The starting design is an antibody Fv modelled against 3'-phosphatase 5'-polynucleotide kinase. All structures and outcomes here are computed; none comes from an experiment.

Target: MSSFTRRLPPRLHQVSRDKEHSGGRVNYYLAKVEHPRREDQPPYQAECEDIISALGMTFDEGCAFKAIWRSASARTFGGGKAGHDPVYDAQKVQHYGRQMEHVARHKVLSPLEKACTLGTGE

Starting design: VH: QVQLVQSGAEVKKPGASVKVSCKASGYIFTNQKIHWVRQAPGQGLEWMGWIDINLDETNYAQKVQGRVTMTADTSTSTAYMDLRSLRSDDTAVYYCARDFGIIHAAVWGQGTTVTVSS VL: DIVMTQTPLSLSVTPGQPASISCKSSQSLEDEFGDSQLYWYLQKPGQPPQLLIYEADDLKSGVPDRFSGSGSGTDFTLKISRVEAEDVGIYYCMQVFSSQFTFGQGTKVEIK

Predicted structure:
Amino acid sequence: MSSFTRRLPPRLHQVSRDKEHSGGRVNYYLAKVEHPRREDQPPYQAECEDIISALGMTFDEGCAFKAIWRSASARTFGGGKAGHDPVYDAQKVQHYGRQMEHVARHKVLSPLEKACTLGTGE
Amino acid sequence: QVQLVQSGAEVKKPGASVKVSCKASGYIFTNQKIHWVRQAPGQGLEWMGWIDINLDETNYAQKVQGRVTMTADTSTSTAYMDLRSLRSDDTAVYYCARDFGIIHAAVWGQGTTVTVSS
Amino acid sequence: DIVMTQTPLSLSVTPGQPASISCKSSQSLEDEFGDSQLYWYLQKPGQPPQLLIYEADDLKSGVPDRFSGSGSGTDFTLKISRVEAEDVGIYYCMQVFSSQFTFGQGTKVEIK
């Protein structure tokens, strides 16, 4: 475990910060959709992996999306991984957002211009 | 349904080259890395490298650096692994595997047997 | 390269009993975001490998919940709460922390 930085106060999620026992089903990657937008769609359980798959997300997109999903789930329902700092999820989003920007700039440039691209590794 | 279908078995002599193909269907080919992993008879798995088709980048395992080239043809949704200067200890089943979003090597091809013998 | 060491190398289990496989890395697999970059695969006889667990304890969708992963840093464990006949095969851990991915040697699980 990396050294302690920017931990949330214990009182926000004390009960839910304990590591879940078995680790079988990871609850914070599920979301119950109680009121689906489509009229004839019954309530369903959305799974983070299904959305990543359905949209064909790149690795960077998926990592950012998972971090957002995990952060929102932990805030709403508790039960994040033991010792996991919510700041880590925010830093993950920033990191992968920069990677997505790099890819976007790379795809607009010609092959020669790509070889001279600024901003990679900043 | 996502599928990775590999080319058929190959028999080669020491010093030759082999090029294994991996044809993808059922997903956006350019959005995910393709890994190559081999397994010698009766042995464990050995990662050989990946190609990132989106970034047009490769990363090779040190053991095969200099002998391997990984490429892709986006018009046919096919990845290739070219292994040169073959030795008898390159005899193995060669697998391609692709990432699935945040998950490395989540979907695997059926494998291609390459036999190197004199 | 990060060396991955699995124990045991072979495991014979009575059906319905638990099984436990250890994987130890030569250095920490924890990334800067607190996630352990450790994967578990099962290779059933005559099949390519299939993913069970990613990031040490995240179960791949569709994998039975009798499988679980735990551990952090350098010590990791895969558990099967009740071994079934379909669980037979060779289990591999893999690290994706470094740019040079490496597998453990494998653990063969058999039913006795």

Numbering is sequential along each chain, and binder residues are marked VH or VL. CDR-H3 lies against target helices around S53 and F59, while VL F33 rests near target H95. Acidic VL residues pair with target K66, R70, K81 and K92, and VL K60 pairs with target E49. This design begins as the current lead.

## Mutant 1

Q: What does VL L59F do in CDR-L2?

A: Computed binding is about level, so the swap is not kept. Leucine touches target G24, whereas phenylalanine meets target R25 in a shifted pose, apparently an even trade.

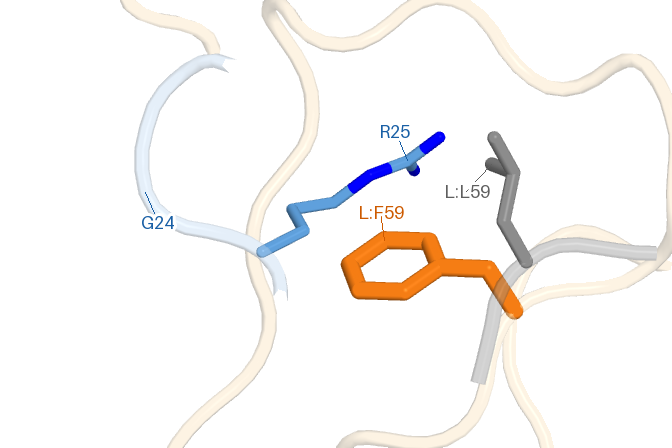
VL L59F beside target G24 and R25, with the old side chain gray, the new one orange and the target blue. Each close-up shows one of several predicted models, with close polar atoms joined by dashes; the description keeps to bonds found in a majority of the models.

## Mutant 2

Q: How does nearby VL S61T fare?

A: Predicted binding is essentially unchanged, and the current lead stays. Threonine retains the backbone hydrogen bond to target E49, while the side-chain bond moves from target E47 to E49. Either small hydroxyl residue seems to fit.

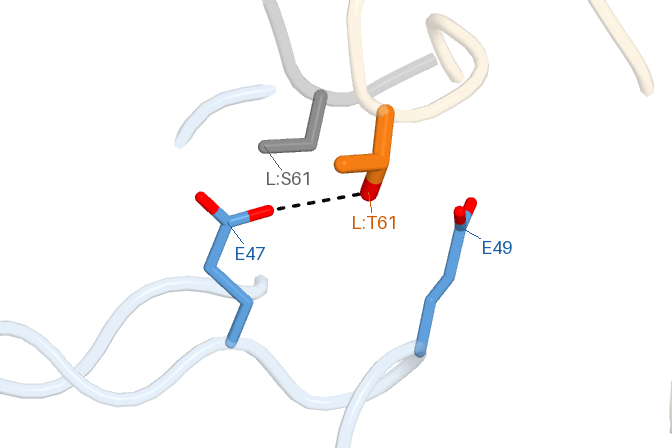
VL S61T with target E47 and E49.

## Mutant 3

Q: What about VL F33N in CDR-L1 together with VL S61K?

A: This is a far poorer predicted binder and is dropped. The model cannot place it reliably, so its contacts are unknown. Losing the aromatic ring against target Q91, K92 and H95 is a plausible cause, but the added lysine may also matter.

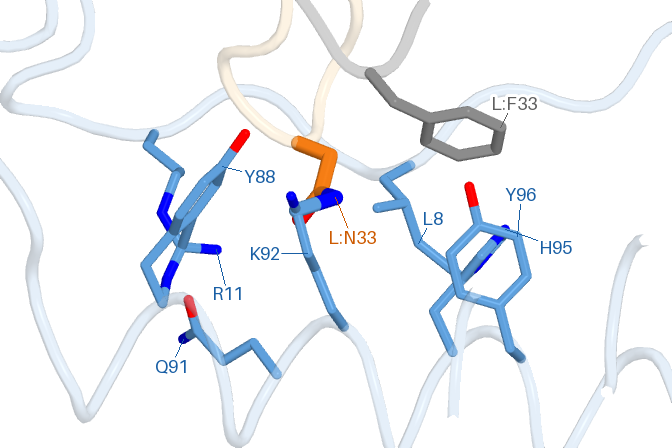
VL F33N with target residues including Q91, K92 and H95.

## Mutant 4

Q: What follows from VH F100Q and VH G101V in CDR-H3?

A: Computed binding goes up, making this the current lead. Glutamine hydrogen-bonds to target S53, where phenylalanine only rested, and valine nestles against target I52 and M57, which glycine hardly reached. The pose shifts, and VH contacts with target T58, V103 and the M57 backbone disappear. Neither swap can be credited alone.

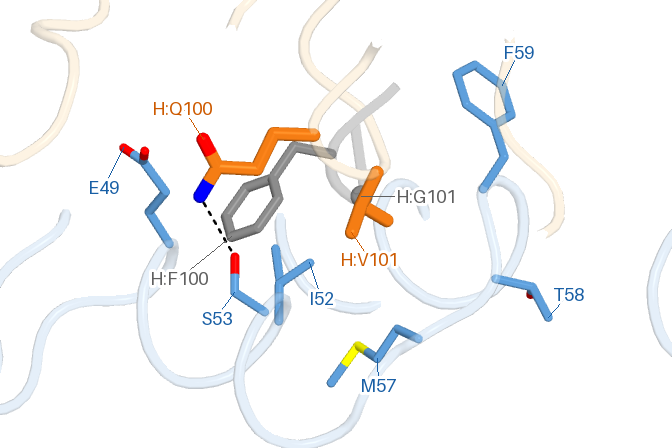
VH F100Q and G101V near target I52, S53 and M57.

## Mutant 5

Q: What happens with VH I102A in the same loop?

A: It is predicted to strengthen binding and joins the current lead. Isoleucine spans target F59, G62, C63 and K66; alanine touches just G62 and C63. The Fv resettles, bringing VH N31, D99 and V101 against target T58, F59 and E49 respectively, although VL salt bridges to target K66 break. A methyl group may let the loop sit more comfortably on this helix.

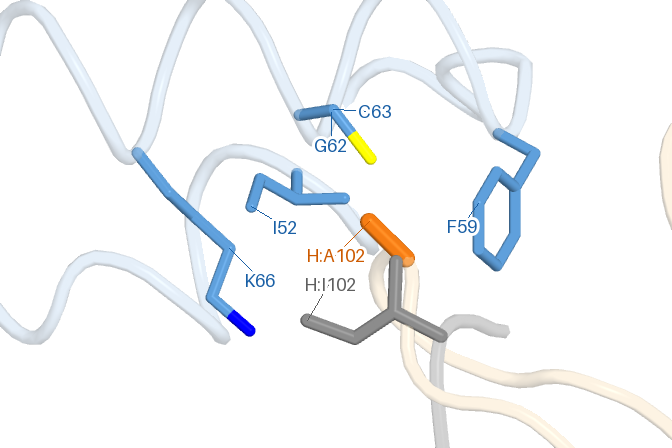
VH I102A facing target F59, G62, C63 and K66.

## Mutant 6

Q: How do VH V101Y and the CDR-L2 swap VL E55D compare with the current lead?

A: They are computed to be unfavorable and are set aside. Tyrosine keeps valine's contacts with target E49 and S53 but loses I52. Aspartate preserves glutamate's charge yet loses its salt bridges to target R70 and K92, probably because it is shorter.

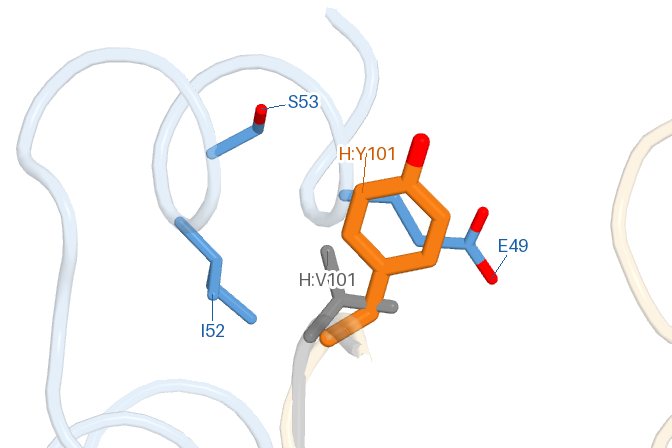
VH V101Y with target E49, I52 and S53.

## Mutant 7

Q: What if VL F33I is paired with VL K60S in CDR-L2?

A: Computed binding goes down, and neither is kept. Isoleucine still meets target K92 and H95 but misses Q91, while serine gives up the salt bridge to target E49. VL D35 also separates from target R70 and K81, so packing and charge pairing may both contribute.

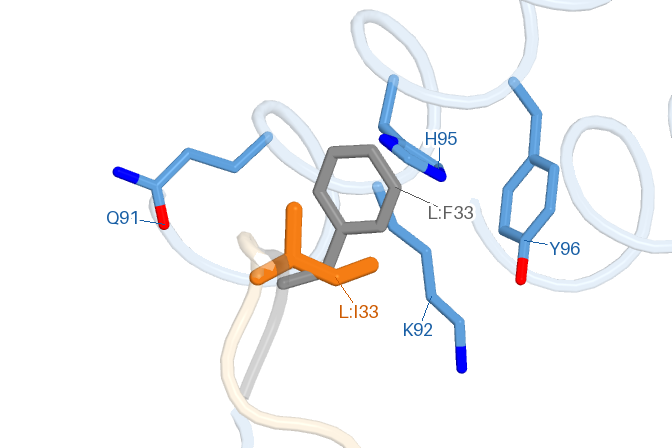
VL F33I near target Q91, K92 and H95, with the old binder overlaid on the new pose.

## Mutant 8

Q: What comes of VH I103F and VH H104Y in CDR-H3, plus VL S61R?

A: Together they are predicted to weaken binding, so the current lead stands. Phenylalanine presses on target E49 and K66, which isoleucine only grazed. Tyrosine maintains contact with target F59, and arginine forms salt bridges to target E47 and D50. However, VH V101 and VL Y54 lose hydrogen bonds to target K66, which may outweigh those gains.

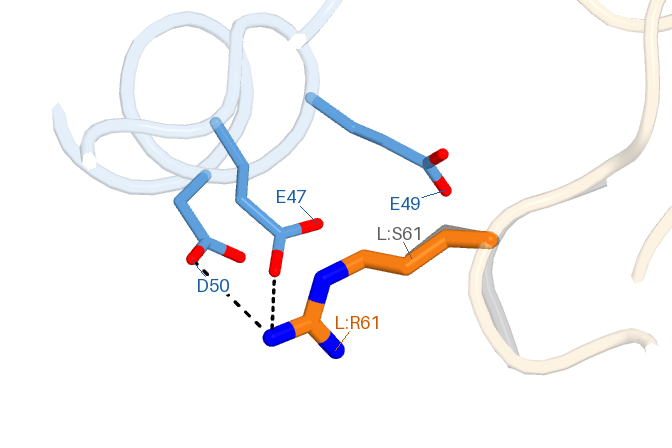
VL S61R with target E47, E49 and D50.

## Mutant 9

Q: How do VH A102F, VH I103L and VL K60R perform?

A: The result is a poorer predicted binder and is not carried forward. Phenylalanine extends alanine's footprint to target E49, I52 and K66, but the pose moves and hydrogen bonds to K66 vanish, suggesting crowding. Leucine stays peripheral, and arginine fails to preserve lysine's salt bridge to target E49.

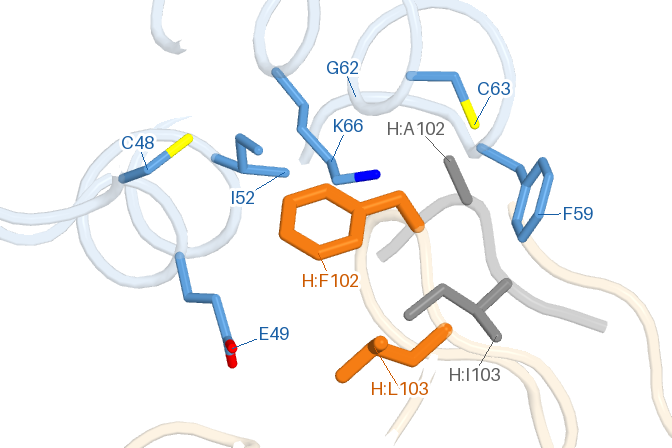
VH A102F and I103L among target E49, I52, G62, C63 and K66.

## Mutant 10

Q: What about VH N31D in CDR-H1, VH A102I, and VL F101Y in CDR-L3?

A: The combination is computed to be unfavorable and is discarded. Aspartate loses asparagine's hydrogen bond to the target G56 backbone and its contact with T58. Isoleucine regains target F59 and K66, while VL 101 has no lasting contact either way. Mutant 5 suggests that isoleucine explains part of the decline.

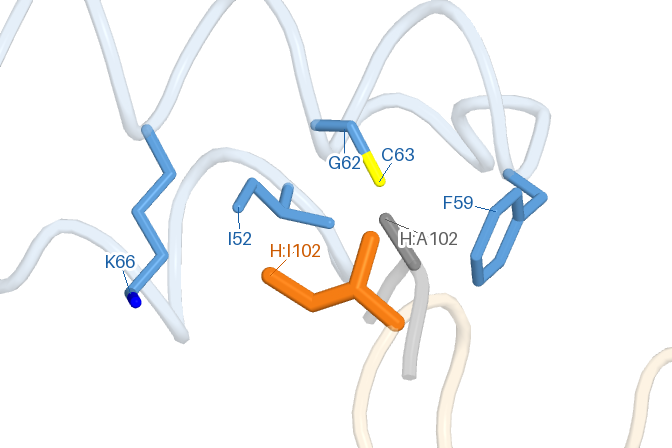
VH A102I beside target F59, G62, C63 and K66.

## Mutant 11

Q: What do VH T30L in CDR-H1 and VL D35S in CDR-L1 do?

A: They are predicted to weaken binding and are left behind. Leucine merely brushes target S110. Serine hydrogen-bonds to target K92, where aspartate formed salt bridges with R70, K81 and K92. Removing a negative charge from this basic patch is the likelier cause.

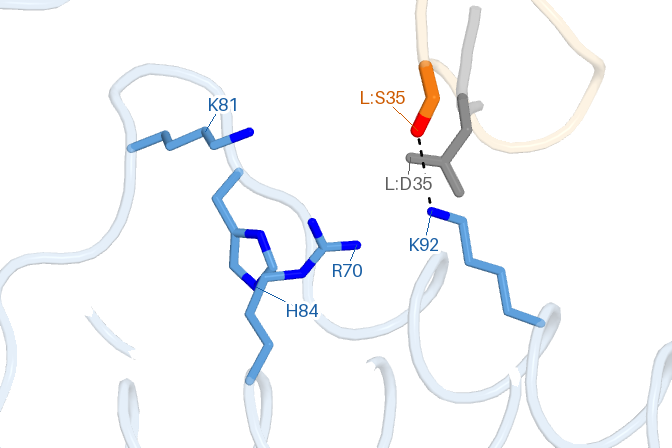
VL D35S with target R70, K81, H84 and K92.

## Mutant 12

Q: What is the effect of VH H104G alone?

A: Computed binding goes down, so histidine stays. Its ring lies against target F59, a contact glycine cannot supply. The pose shifts, with new CDR-H3 contacts at target E49 and K66, but VH D99 also leaves F59. Covering that hydrophobic side chain appears to matter.

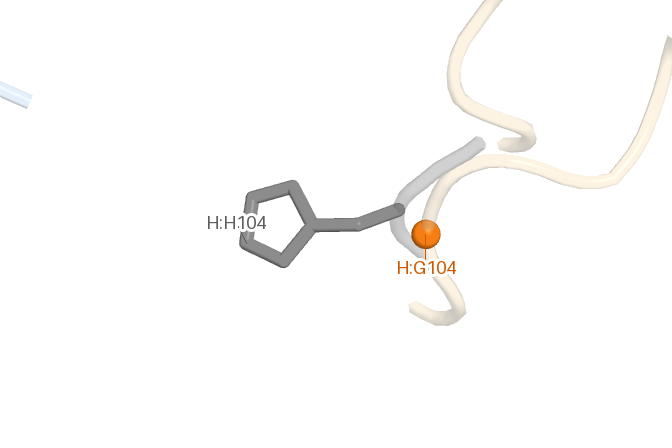
VH H104G, with the old binder overlaid on the new pose.

## Mutant 13

Q: How do VH I34L in CDR-H1, VH I53P in CDR-H2 and VH V101G fare?

A: This is a better predicted binder and becomes the current lead. VH 34 and 53 make no stable target contact before or after, and glycine surrenders valine's packing against target E49, I52 and S53. In the shifted pose, VH Q100 hydrogen-bonds to target S53, and VH I103 and VL Y54 engage target E49. The loops may be reshaped, but the contacts do not reveal which swap helps.

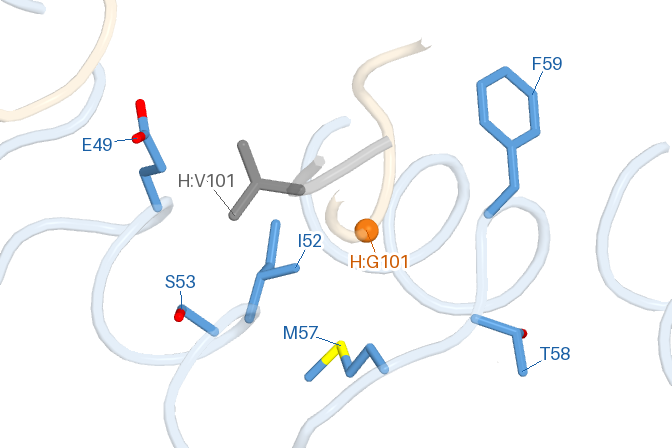
VH V101G near target E49, I52 and S53.

## Mutant 14

Q: What happens with VL E55A?

A: The swap is computed to be unfavorable, so glutamate remains. Alanine cannot form its salt bridges to target K66 and K92, and VL D35 loses target K81 too. This suggests that an acid belongs here.

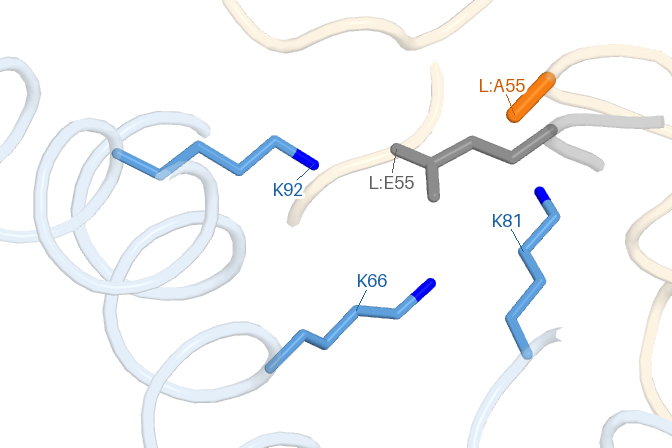
VL E55A with target K66, K81 and K92.

## What the predictions favor

Mutant 13 is the best overall, a far better predicted binder than the start, with a confidently modelled interface. It carries VH I34L, I53P, F100Q and I102A, with VH 101 back to glycine.

Final design: VH: QVQLVQSGAEVKKPGASVKVSCKASGYIFTNQKLHWVRQAPGQGLEWMGWIDPNLDETNYAQKVQGRVTMTADTSTSTAYMDLRSLRSDDTAVYYCARDQGAIHAAVWGQGTTVTVSS VL: DIVMTQTPLSLSVTPGQPASISCKSSQSLEDEFGDSQLYWYLQKPGQPPQLLIYEADDLKSGVPDRFSGSGSGTDFTLKISRVEAEDVGIYYCMQVFSSQFTFGQGTKVEIK

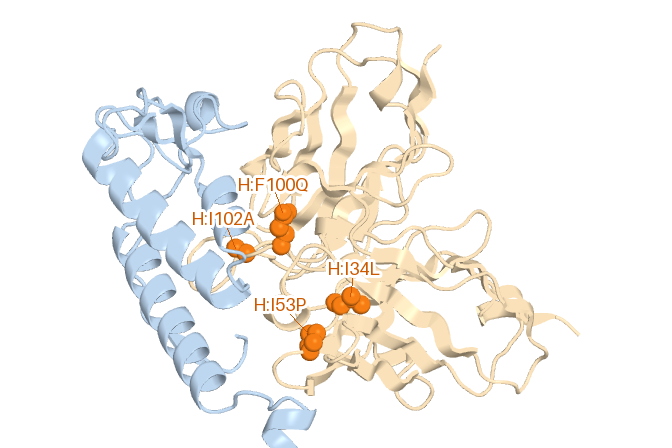
The final complex, with the target pale blue, the binder pale orange and side chains that differ from the start as orange spheres.

The predictions favor acids facing target K66, R70, K81 and K92, most clearly glutamate at VL 55 and probably aspartate at VL 35. In CDR-H3, they favor a small side chain at VH 102 against target G62 and C63, and histidine over glycine at VH 104 against target F59.

Combined swaps give more tentative support to an aromatic ring at VL 33, lysine at VL 60 for target E49, and glutamine at VH 100 for target S53. VL 59 and 61 tolerate conservative changes. For predicted binding, avoid stripping the paired charges, uncovering target F59 or adding bulk to the middle of CDR-H3, even where that bulk creates new contacts.